# A nanobody against a Dethiobacter nucleotidyltransferase domain

The surface covered by this nanobody was largely helical, with exposed hydrophobic side chains among charged ones and an acidic loop alongside. It belonged to a polymerase beta nucleotidyltransferase domain-containing protein from Dethiobacter. All structures and binding outcomes here were predicted by computer, not measured.

Target sequence, possibly one domain of the protein: MERMDHQANIMEIMAEAVRFGCRKEQLAEEQFLKKLLTGDVNAHSRLRYALAKGISRYLGSMDDNLESVYVYGSTMNDNAGFSSDIDLIVKVKSKNGKTRRAFEILDSFLRISYKILLADDELPIKCMLDVQLVDQRDIEQKINYGSVISSHNIVPVKVWSRETATVPA

Starting nanobody: EVQLQASGGGLVQAGGSLRLSCAASRSDPVYIYFGWYRQAPGKQRELVASINLVDKTKYPDSVKGRFAISRDNAENTVYLQMNSLKPEDTAVYYCNTKTSGLREFWGQGTQVTVSS

Numbering runs sequentially along each chain, with no antibody scheme. Each round made substitutions in the incumbent, the best nanobody so far, and was judged against it.

## CDR1 and the neighboring CDR3

In round 1, I32G was predicted to weaken binding greatly. The binder's I32 had rested against target L117, and with glycine no reliable complex emerged. Losing the side chain may have removed hydrophobic support or loosened CDR1.

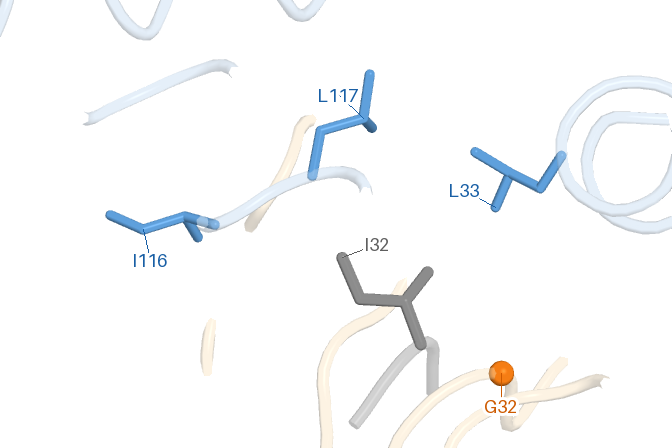
I32G near target L33, I116 and L117, with the old side chain gray, the new residue orange and the target's residues blue. The close-ups each come from a single predicted structure, whose polar contacts are dashed; only those that persist from model to model count as bonds in the text.

Y33K, in round 2, left computed binding essentially unchanged and was not kept. Lysine lay against target A119 as tyrosine had and added a hydrogen bond to its backbone. Nearby contacts were traded, with binder I32 moving from target L117 to L33. An aromatic ring appeared dispensable here.

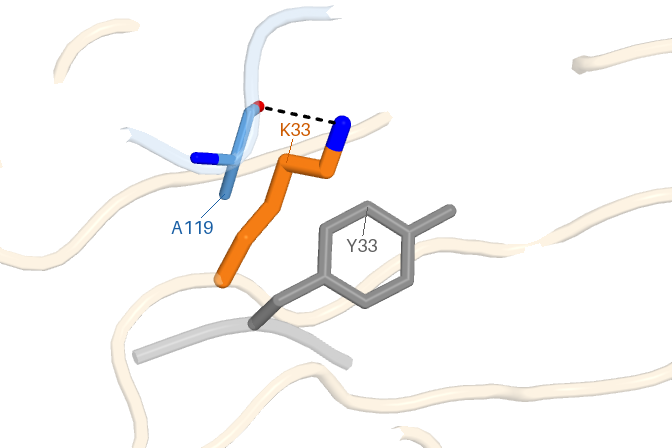
Y33K beside target A119.

Round 3 paired V30A with S100R, and computed binding fell sharply. Binder V30 had touched target E29, E30 and L33, while S100 had hydrogen-bonded to E29. Arginine might in principle pair with that glutamate, but no dependable pose formed, and the two effects could not be separated.

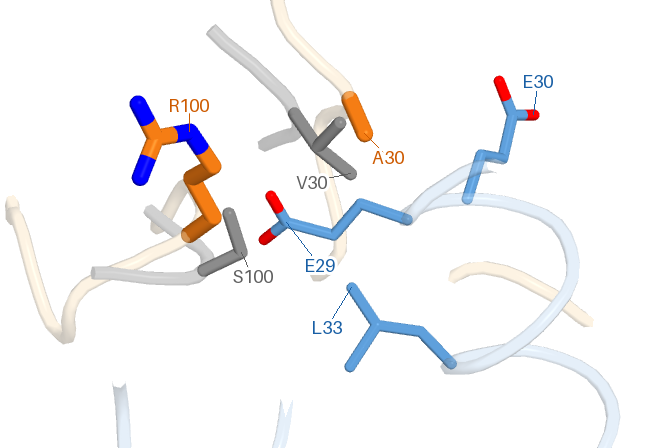
V30A and S100R near target E29, E30 and L33.

## CDR2 and the helix from target E29 to L37

Round 4 introduced V54I, which was predicted to strengthen binding and became the incumbent. Isoleucine met the same target residues as valine, K34 and L37. Its extra carbon probably fitted more snugly against the leucine and the aliphatic stem of the lysine.

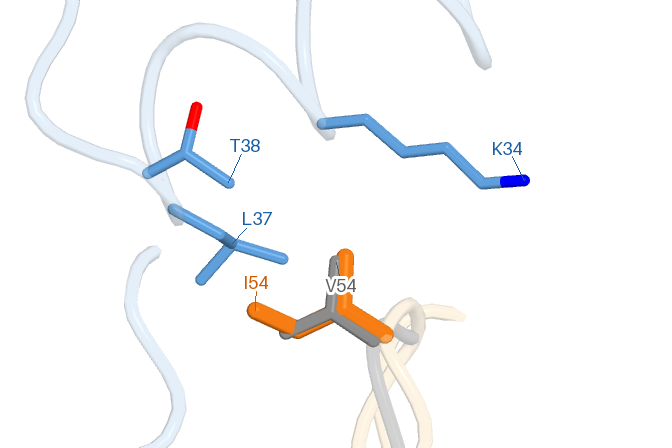
V54I beside target K34, L37 and T38.

V30S with K58G was computed to be unfavorable in round 5. Serine exchanged valine's packing against target E29, E30 and L33 for a hydrogen bond to E29. Glycine gave up the salt bridges to target D120 and D121. Either loss could have accounted for the decline.

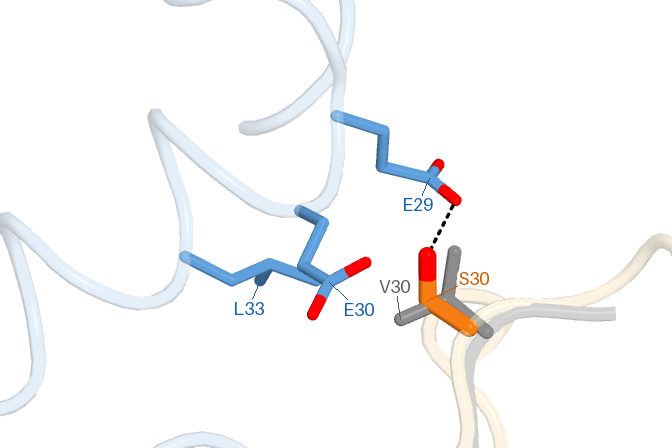
V30S near target E29, E30 and L33.

In round 6, I54W and S100V together were expected to hurt badly. The complex could not be modelled with confidence. Tryptophan may have been too bulky beside target K34 and L37, and valine lacked the hydroxyl that serine had offered target E29.

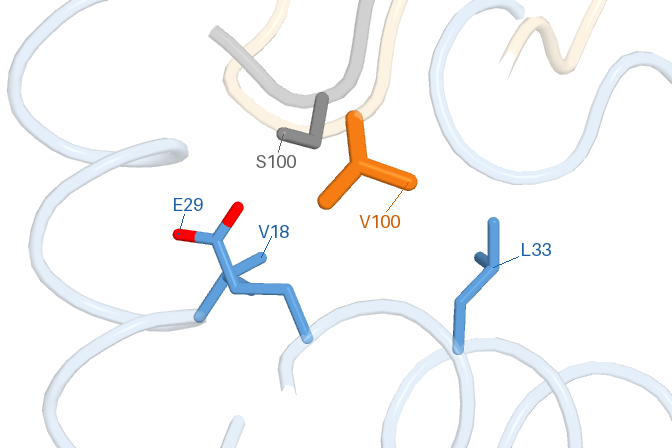
S100V near target V18, E29 and L33.

I54H alone, in round 7, sent computed binding steeply down, again without a trustworthy pose. A flat, polar ring was presumably a poor replacement for the branched hydrocarbon against target K34 and L37.

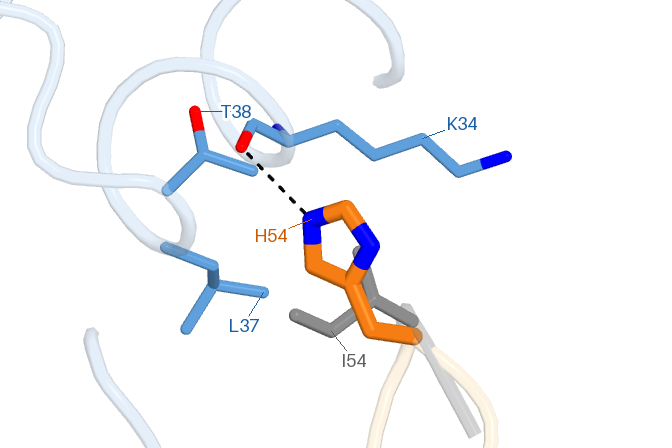
I54H near target K34, L37 and T38.

## CDR3 and the patch around target M11 and I116

Round 8 combined I32V with L102F, and computed binding went up. Valine only grazed target L33, I116, L117 and A119. Phenylalanine retained leucine's contacts with target M11, M14, S113, I116 and L117 and also reached A15, while binder S100 lost its packing against target E29 but kept the hydrogen bond. Fuller coverage of the hydrophobic patch was a plausible cause, though neither substitution was tested alone. Both were carried forward.

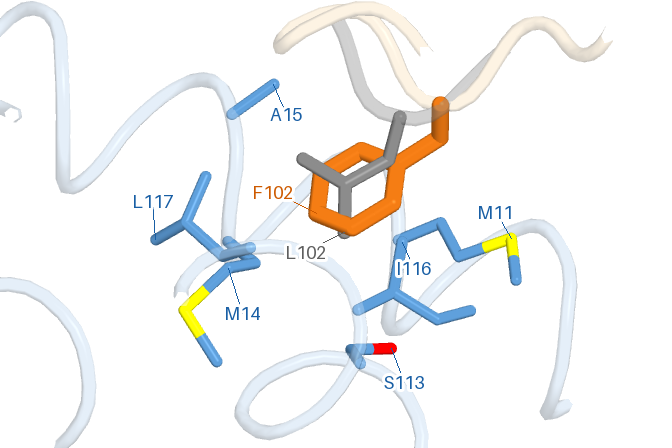
L102F among target M11, M14, A15, S113, I116 and L117.

The round 9 pair, L53S and F102M, was computed to be strongly unfavorable and gave no credible complex. Binder L53 had lain along target E30, L33, K34 and L37, a stretch that serine was probably too small and polar to cover. Methionine also replaced a rigid ring with a flexible chain, so both sites were suspect.

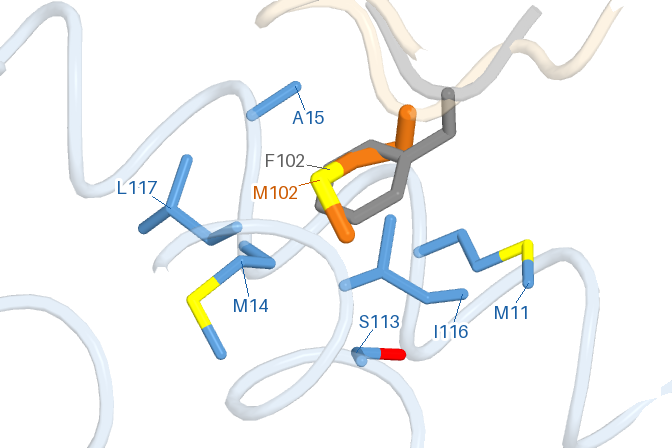
F102M near target M11, M14, A15, S113, I116 and L117.

D55G with K98I, in round 10, was expected to help, and this pair entered the incumbent. Isoleucine settled against target I116, which lysine had only brushed, giving a hydrophobic residue a like partner. Binder position 55 made no lasting contact before or after, although losing its negative charge may have eased the approach to the acidic loop. There, binder K56 gained contact with target D120 as K58 lost its salt bridge to it. Neither substitution could be credited separately.

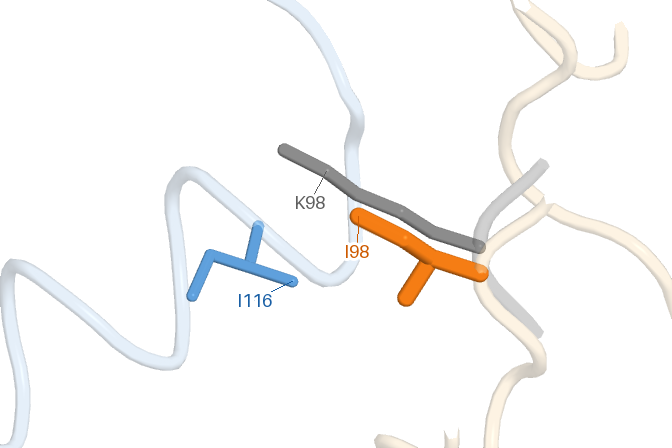
K98I beside target I116.

## CDR1 and CDR2 around target L37 and A119

Round 11 brought V32S and Y33M, which were predicted to weaken binding severely. Methionine still met target A119, and serine kept faint contacts with target L33, L117 and A119 while losing I116. Such small shifts did not explain so large a drop.

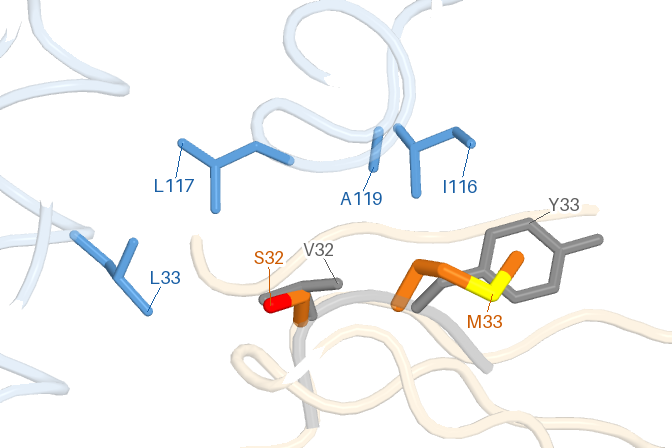
V32S and Y33M near target L33, I116, L117 and A119.

With V32A and I54A in round 12, computed binding went down. The binder's A32 skimmed only target L117 and A119. Its A54 kept target L37 but no longer reached K34, and neighboring L53 lost L37. The shorter side chains probably left the interface underfilled.

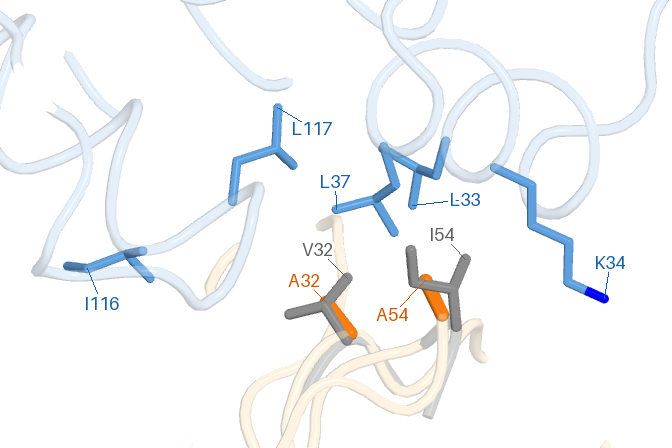
V32A and I54A near target L33, K34, L37, I116 and L117.

## CDR3 and the flanking CDR2 contacts

F102Q, the sole substitution in round 13, was expected to hurt greatly. Glutamine hydrogen-bonded to the side chain and backbone of target S113 and still touched M11 and I116, but it lost M14, A15 and L117. Elsewhere, binder K58 gained a salt bridge to target E122 and K56 lost its packing against D120. The new polar bonds apparently could not replace hydrophobic burial.

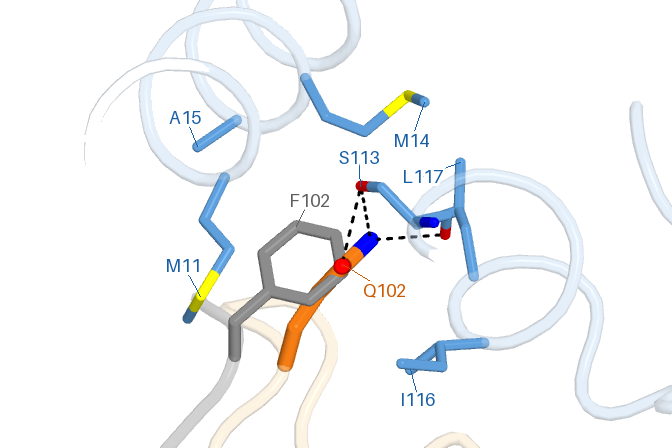
F102Q among target M11, M14, A15, S113, I116 and L117.

In round 14, K56H with S100F was computed to be unfavorable. Histidine lost lysine's salt bridges to target D120 and E122, although binder K58 regained one to D120. Phenylalanine spread across target A15, V18, R19, E29, L33 and L117, but gave up the hydrogen bond to E29, and binder V30 also lost touch with that glutamate. The added packing seemed not to offset the combined losses.

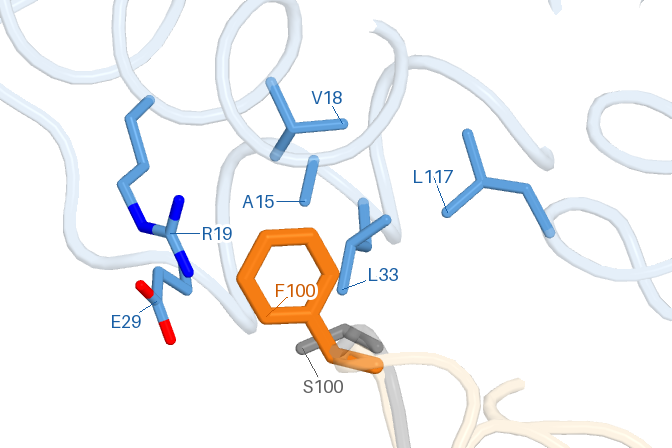
S100F among target A15, V18, R19, E29, L33 and L117.

Computed binding dropped heavily with N52H and S100P in round 15, and the pose became uncertain. Binder N52 had sat against target A119, where histidine may have been crowded. Proline removed the hydroxyl facing target E29 and may also have distorted CDR3.

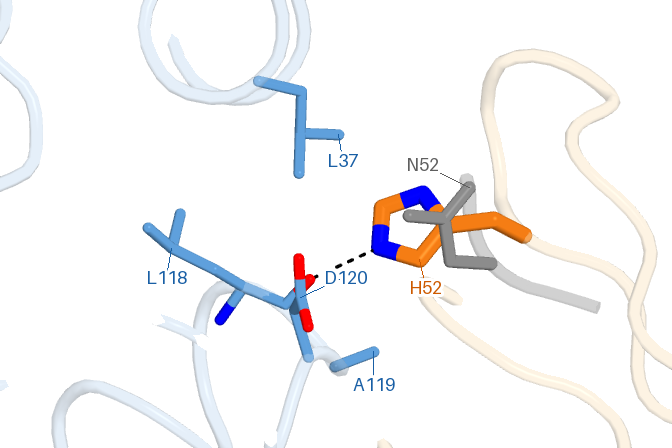
N52H near target L37, L118, A119 and D120.

Round 16 tried L53Y with I54L, which was predicted to weaken binding substantially. Tyrosine added a hydrogen bond to target E30 and both new residues touched L37, but neither retained K34. Binder K56 also lost its packing against target D120. Side-chain shape therefore seemed to matter along this helix, beyond hydrophobicity alone.

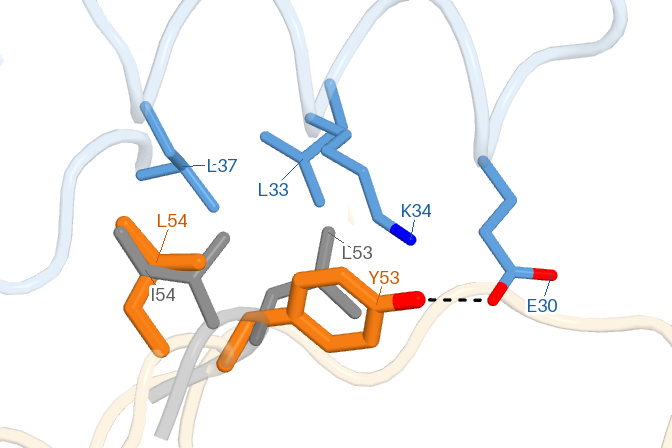
L53Y and I54L near target E30, L33, K34 and L37.

## The whole interface

The best design was the round 10 incumbent, carrying I32V, V54I, D55G, K98I and L102F. Its interface was modelled confidently, and its predicted binding was far stronger than that of the start.

Final nanobody: EVQLQASGGGLVQAGGSLRLSCAASRSDPVYVYFGWYRQAPGKQRELVASINLIGKTKYPDSVKGRFAISRDNAENTVYLQMNSLKPEDTAVYYCNTITSGFREFWGQGTQVTVSS

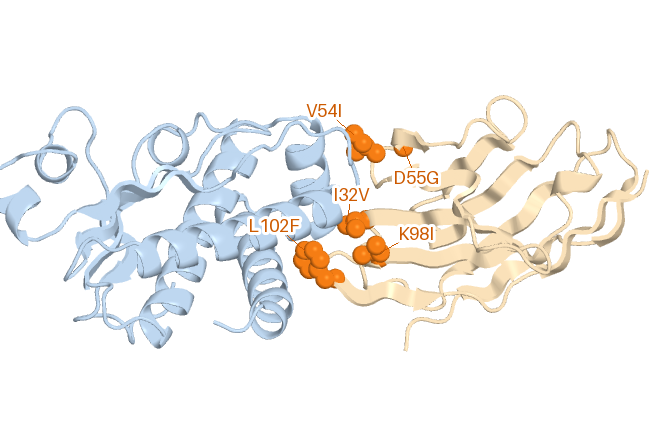
The final complex, with the target pale blue, the binder pale orange and the side chains that differ from the start as orange spheres.

The predictions favored hydrophobic coverage in two places. On the target patch of M11, M14, A15, I116 and L117, that meant phenylalanine at binder position 102 and isoleucine at 98, though each arrived with another substitution. Along target K34 and L37, it meant leucine at binder position 53 and isoleucine at 54, with V30 covering the helix near target L33. V54I was the only predicted gain traced to a single substitution.

Around these patches, the favored design kept binder S100 bonded to target E29, N52 and Y33 against target A119, and lysines at 56 and 58 facing the acidic D120 to E122 loop. Position 33 tolerated lysine, and position 32 did best with valine or isoleucine. Every design that replaced S100 or either CDR2 lysine was computed to bind less well, though always with a second change present.

The clearest things to avoid were glycine at binder position 32, histidine at 54 and glutamine at 102, each strongly unfavorable on its own in the predictions. More broadly, they disfavored trading well-fitted hydrophobic contact for a new hydrogen bond.